# Minibinder variants against a Bacteroidales XRE-family regulator

The target is a DNA-binding transcriptional regulator with an XRE-family HTH domain, from Bacteroidales.

Target sequence: MDFYDIIKDRRVLLNITQQDLADISGVSLRTIKAIEKGNGNPSIDTLRKIADALGLELIMKVREIPKL

Starting binder sequence: PNLEEVRRVLAAIAAQFEDMEGFLKPYRAKLARVRAEVKALREAGRDEEADRVEDEFHEWARKGWQPKLAAFDRLRARLEEALQ

Modelled complex:
Amino acid sequence: MDFYDIIKDRRVLLNITQQDLADISGVSLRTIKAIEKGNGNPSIDTLRKIADALGLELIMKVREIPKL
Amino acid sequence: PNLEEVRRVLAAIAAQFEDMEGFLKPYRAKLARVRAEVKALREAGRDEEADRVEDEFHEWARKGWQPKLAAFDRLRARLEEALQ
Repeated sequence: MDFYDIIKDRRVLLNITQQDLADISGVSLRTIKAIEKGNGNPSIDTLRKIADALGLELIMKVREIPKL
Repeated sequence: PNLEEVRRVLAAIAAQFEDMEGFLKPYRAKLARVRAEVKALREAGRDEEADRVEDEFHEWARKGWQPKLAAFDRLRARLEEALQ
């Protein structure tokens, strides 16, 4: 499940509109709509704002290296 | 499944949605006032003051909204456990 799907699913779960998400996150409605259609290339700052509004966490993990 | 716990958690989730609406309704009203104030300040060339008003509103909104998300997610976790 990619981050576009995660954002939309979380917003729907919380029962808020795209306009509500835009208002709470400070991200434009146009950007929210593009992201939820699977379009757009949001910056990390934009994703952080959306994640904060949706109660999501952005995580970077070091890849595990297989050992033999 | 623990049917008594399921019933309690569903009632709590309904109450949590009401609490969230209790924030969103006055939030939207405050947003409208903030937008009008920001517009007036920018039209007067007072951009730094407009930026501060916007930043203060956003921080207020985040602080009021985020705990409600956390409470909602705790209830969802309880529901999932009760349904096991």

Every structure and binding verdict here comes from computation, not from experiment.

## Helix 2 and target residues 52–55

Step 1. The L69→F variant shows poorer predicted binding than the starting binder, which remains the running best. On binder helix 2, L69 rests against target L14 and L54. Phenylalanine may be too bulky for that spot, but the variant cannot be placed reliably on the target, so this is only an inference.

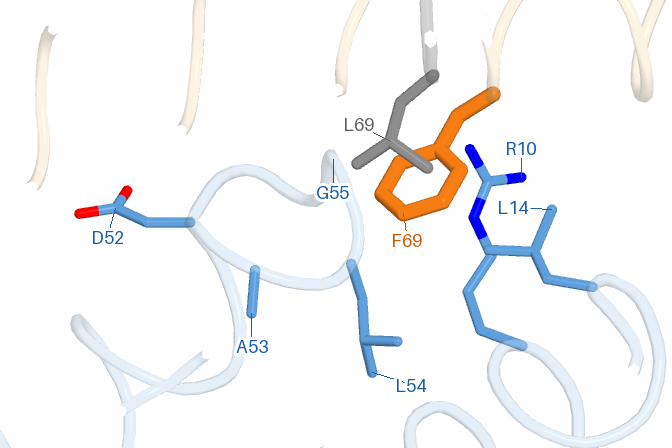
L69→F, with the old side chain in gray, the new one in orange and target residues, including L14 and L54, in blue. These views use one predicted model apiece and draw its polar contacts as dashes; the text counts only contacts that most of the models share.

Step 2. Against the running best, W65→M is predicted to make a poorer binder and is dropped. W65, on helix 2, lies against target I16, I24 and A53 and hydrogen-bonds to the A53 backbone. The variant's structure is uncertain, but methionine lacks both the broad ring and its NH donor, and either could matter.

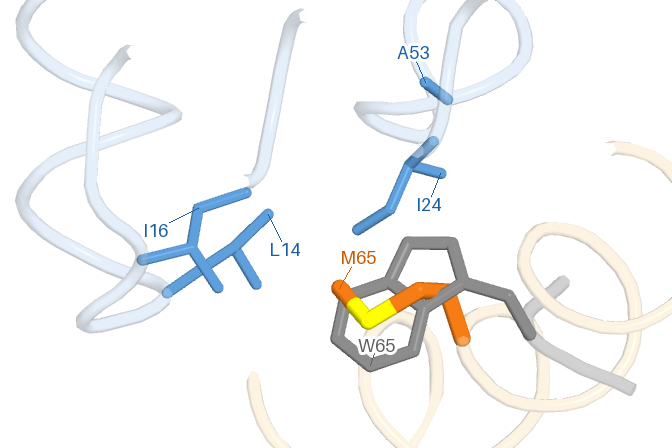
W65→M beside target L14, I16, I24 and A53.

Step 3. In silico, the Q66→R/R76→M variant's affinity improves over the running best, and both helix 2 mutations are carried forward. Q66 hydrogen-bonds to the backbone of target D52, whereas R66 forms a salt bridge with its side chain. R76 touches target L13 but sits near the like charge of target R10, while M76 makes no lasting contact. Added attraction and relieved repulsion are both plausible causes, and this step cannot separate them.

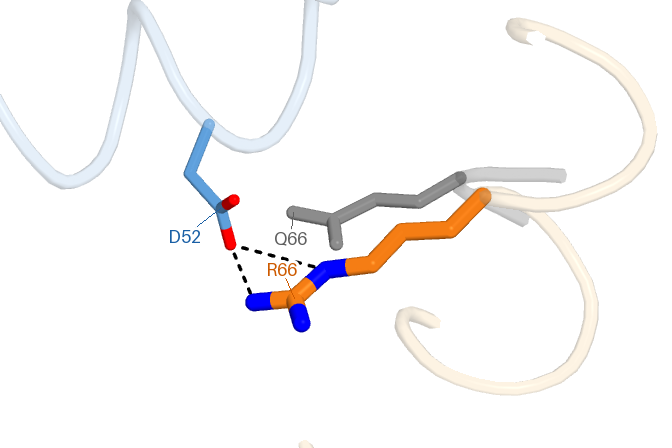
Q66→R beside target D52.

## Helix 1 and target residues 13–24

Step 4. Flagging F17→V: predicted to be far looser than the running best, and not kept. F17, on helix 1, covers target L14 and N15. The variant has no dependable structure, though a short, branched valine may simply fail to reach this patch.

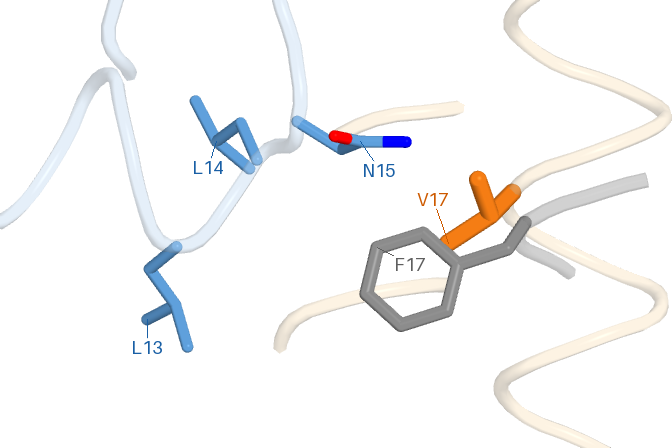
F17→V near target L13, L14 and N15.

Step 5. According to the structural model, Y27→L greatly increases binding to the target, so it joins the running best. Y27 hydrogen-bonds to target D23 and leans on D23 and I24, while leucine keeps only the packing with D23.

Elsewhere, binder L24, F57 and R62 gain contact with target D20, D23 and I24, respectively. The salt bridges from binder R35 to target D23 and from binder R62 to target D52 disappear. The smaller side chain may let both helices settle more snugly, outweighing the lost polar contacts.

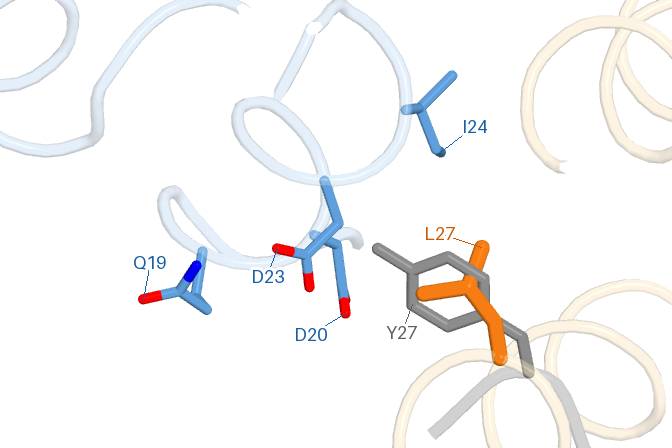
Y27→L among target Q19, D20, D23 and I24.

Step 6. The modelled complex with the binder bearing L24→G is likely far looser than with the running best, so L24 stays. Glycine gives up the packing against target D20, and a new contact between binder F23 and target I24 does not compensate. Removing the side chain probably leaves a gap and may also destabilize helix 1.

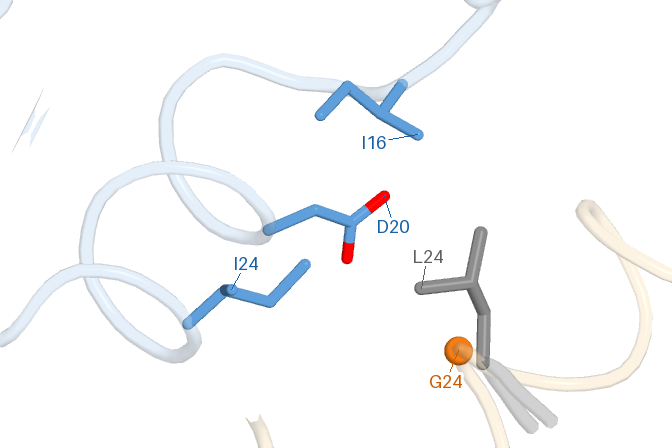
L24→G near target I16, D20 and I24.

Step 7. The R35→K variant shows essentially unchanged predicted binding and is not adopted. Either side chain only grazes target Q19. With the bridge to target D23 already absent, this charge-preserving swap on helix 1 seems to have little to disturb.

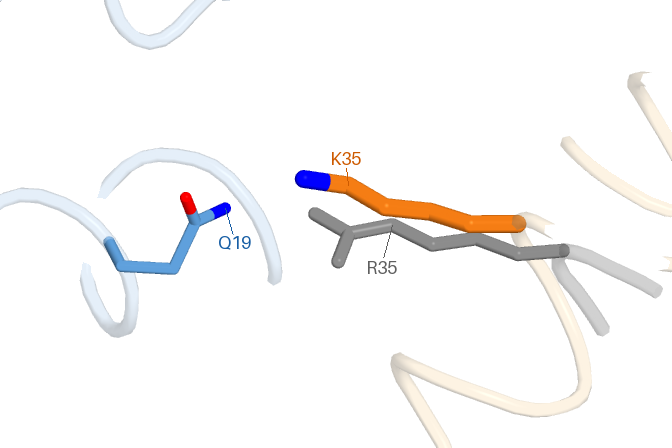
R35→K beside target Q19.

## Around target R10, L13 and L14

Step 8. Against the running best, F17→R/D73→N is predicted to leave binding about the same, and neither mutation is kept. Binder position 17 trades packing on target L14 and N15 for a hydrogen bond to the target L13 backbone. On helix 2, the salt bridge from D73 to target R10 gives way to hydrogen bonds from N73 to R10 and the target G55 backbone.

Nearby packing also shifts: binder L24 reaches target I16, binder L27 and A61 replace R62 against target I24, and binder M20 leaves target L14. The gains and losses may cancel.

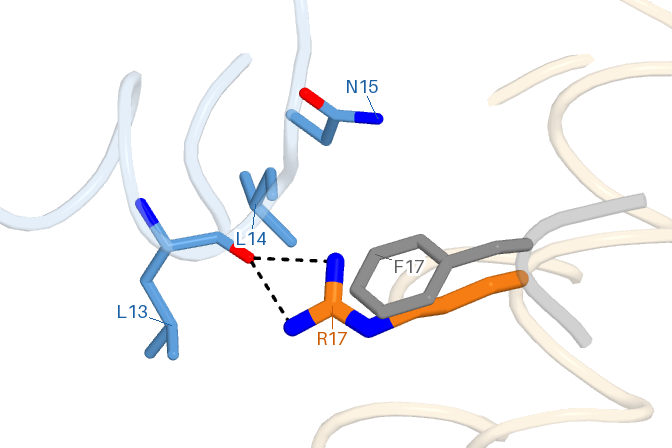
F17→R near target L13, L14 and N15.

Step 9. In silico, the F72→E variant's affinity is on par with the running best, which stands. F72, on helix 2, lies over target L13 and L14, whereas glutamate holds no stable contact. The packing shifts of step 8 recur and may offset the loss, or this hydrophobic contact may contribute little.

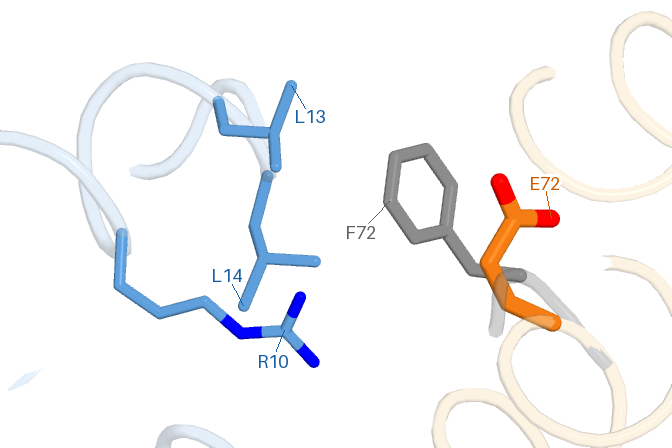
F72→E near target R10, L13 and L14.

## Along target I16, Q19, D20 and D23

Step 10. Flagging L31→G: predicted to be tighter than the running best, and carried forward. L31, on helix 1, presses against target D23, which glycine hardly reaches. Binder L24, L27 and R35 gain packing with target I16, I24 and Q19, respectively, while binder R62 loses target I24. Glycine usually costs helix stability, but less bulk here may let neighboring residues fit better.

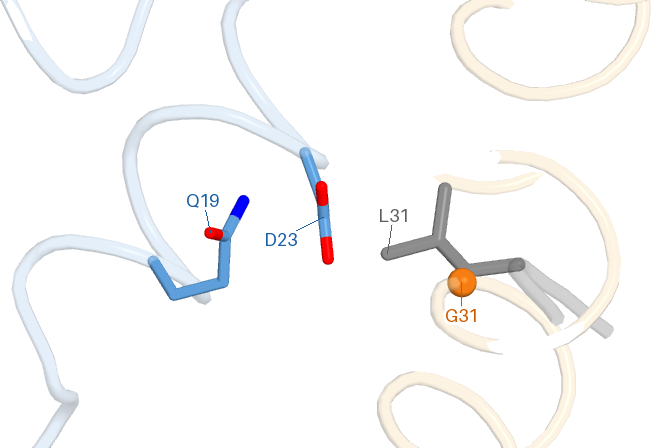
L31→G beside target Q19 and D23.

Step 11. The modelled complex with the binder bearing L24→V is likely no tighter or looser than with the running best, so leucine stays. Valine only brushes target I16 and D20, where leucine packs, but binder R28 gains packing with target D20 and binder W65 with target L14. Alongside step 6, this suggests that a modest hydrophobic side chain suffices where glycine does not.

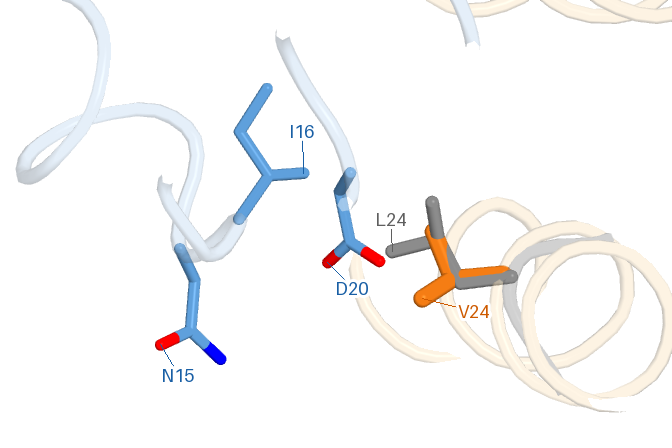
L24→V near target N15, I16 and D20.

## Both helices around target L14

Step 12. The L69→N variant shows about the same predicted binding and is set aside. L69 now contacts target L14, L54 and G55. Asparagine still meets target L14 and hydrogen-bonds to target R10 and the backbone of A53 and L54, while binder W65 also reaches L14. Polar bonds appear able to stand in for some packing here.

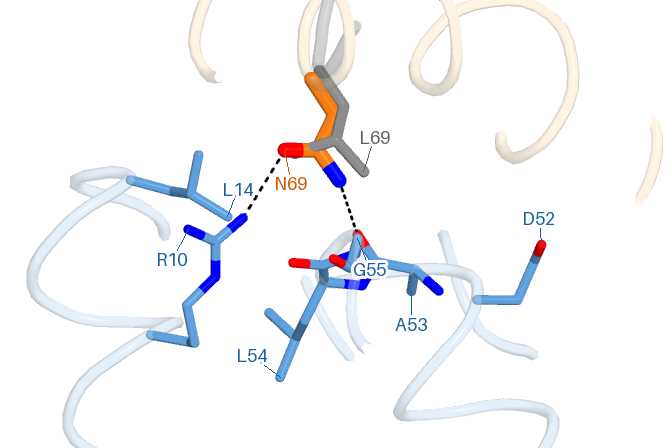
L69→N among target R10, L14, A53, L54 and G55.

Step 13. Against the running best, F17→R alone is predicted to leave binding unchanged, and F17 is retained. Arginine again exchanges contact with target L14 and N15 for a hydrogen bond to the target L13 backbone, and binder M20 loses target L14. Unlike valine, arginine may be long enough to find a substitute interaction.

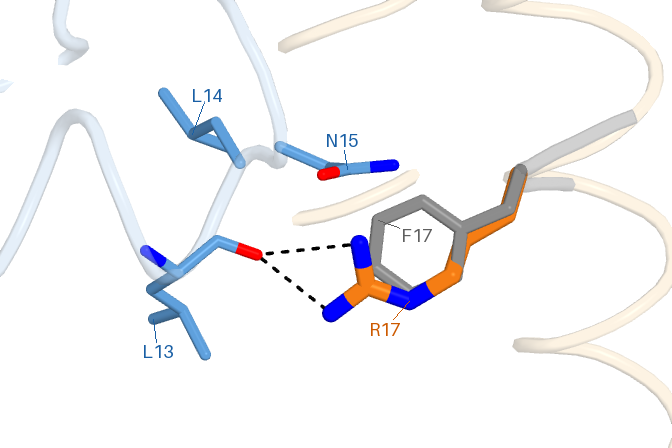
F17→R beside target L13, L14 and N15.

Step 14. In silico, the L69→H variant's affinity matches the running best, which is unchanged. Histidine preserves the packing with target L14, L54 and G55 and hydrogen-bonds to the target D52 backbone, while binder W65 gains target L14. A ring can therefore fit. Phenylalanine is larger and cannot make that bond, which may explain step 1, although the surrounding binder also differs.

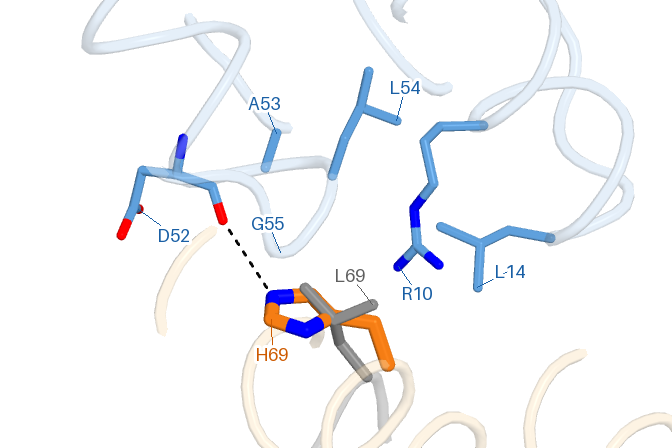
L69→H among target L14, D52, L54 and G55.

Step 15. Flagging A14→S: predicted to be indistinguishable from the running best, and not kept. Neither side chain at this helix 1 position keeps contact with the target, consistent with a neutral result.

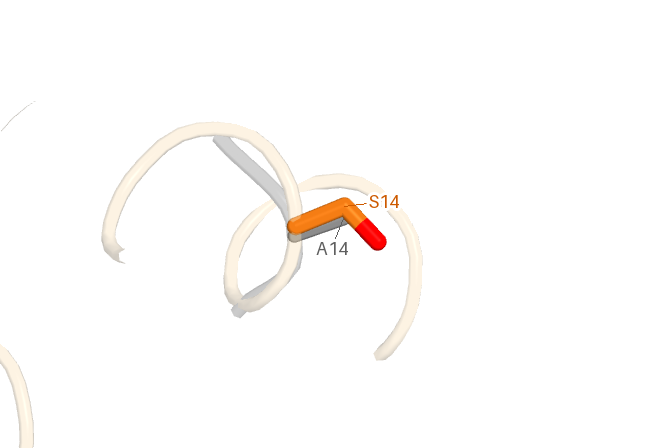
A14→S, with no target residue close enough to draw.

Step 16. According to the structural model, L69→V leaves binding largely unaffected, and leucine remains. Valine holds target L14 but loses L54 and G55, while binder R66 gains packing with target D52. The position seems to tolerate a smaller side chain.

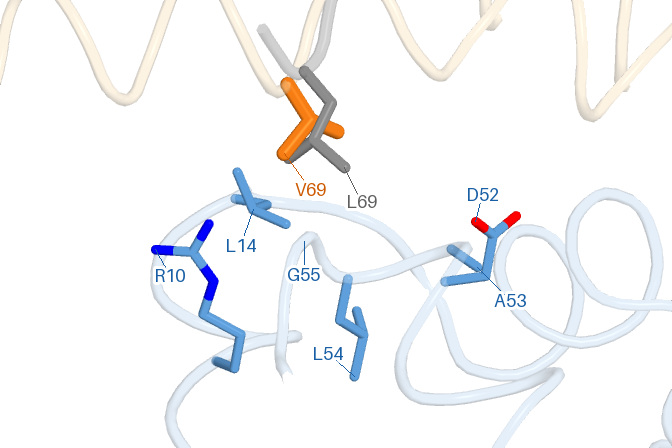
L69→V near target L14, D52, L54 and G55.

## Helix 2 and target D23

Step 17. The modelled complex with the binder bearing F57→H is likely about as tight as with the running best, so F57 stays. Phenylalanine rests against target D23, whereas histidine hydrogen-bonds to it, apparently an even trade.

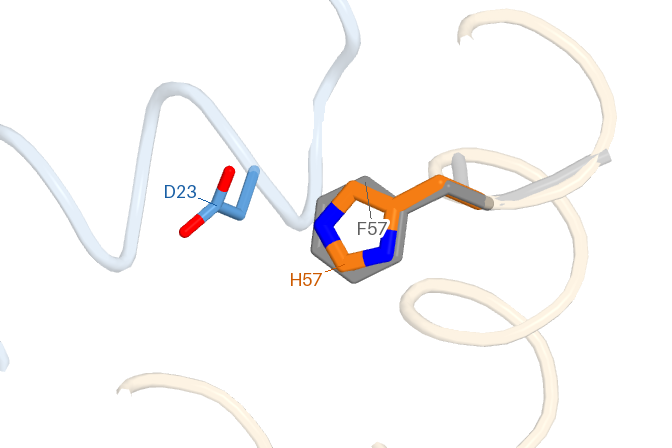
F57→H beside target D23.

## The whole interface

The overall best design carries Y27→L/L31→G/Q66→R/R76→M. It is predicted to bind far better than the start, with a confidently modelled interface.

Final binder sequence: PNLEEVRRVLAAIAAQFEDMEGFLKPLRAKGARVRAEVKALREAGRDEEADRVEDEFHEWARKGWRPKLAAFDRLMARLEEALQ

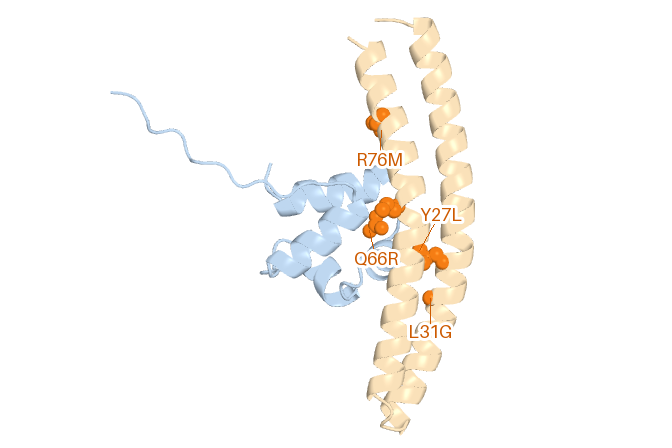
The final complex, with the target in pale blue, the binder in pale orange and side chains that differ from the start as orange spheres.

The predictions favor a binder that covers target L14, I16 and I24 with hydrophobic side chains. At binder position 65 they favor tryptophan, which also bonds to the target A53 backbone. Position 17 appears to need reach (F or R), and position 24 some hydrophobic bulk (L or V). Position 69 accepts L, V, N or H. Facing target D23, smaller residues are favored: leucine at binder position 27 and glycine at 31.

Complementary charges surround this core in the final model, where binder R28, R35, R66 and D73 pair with target D20, D23, D52 and R10, respectively. No step isolates the worth of any one bridge, and R66 is favored only as tested, together with an uncharged M76. Binder positions 14, 35, 57 and 72 tolerate the substitutions tried. The predictions argue against valine at 17, glycine at 24, methionine at 65 and phenylalanine at 69.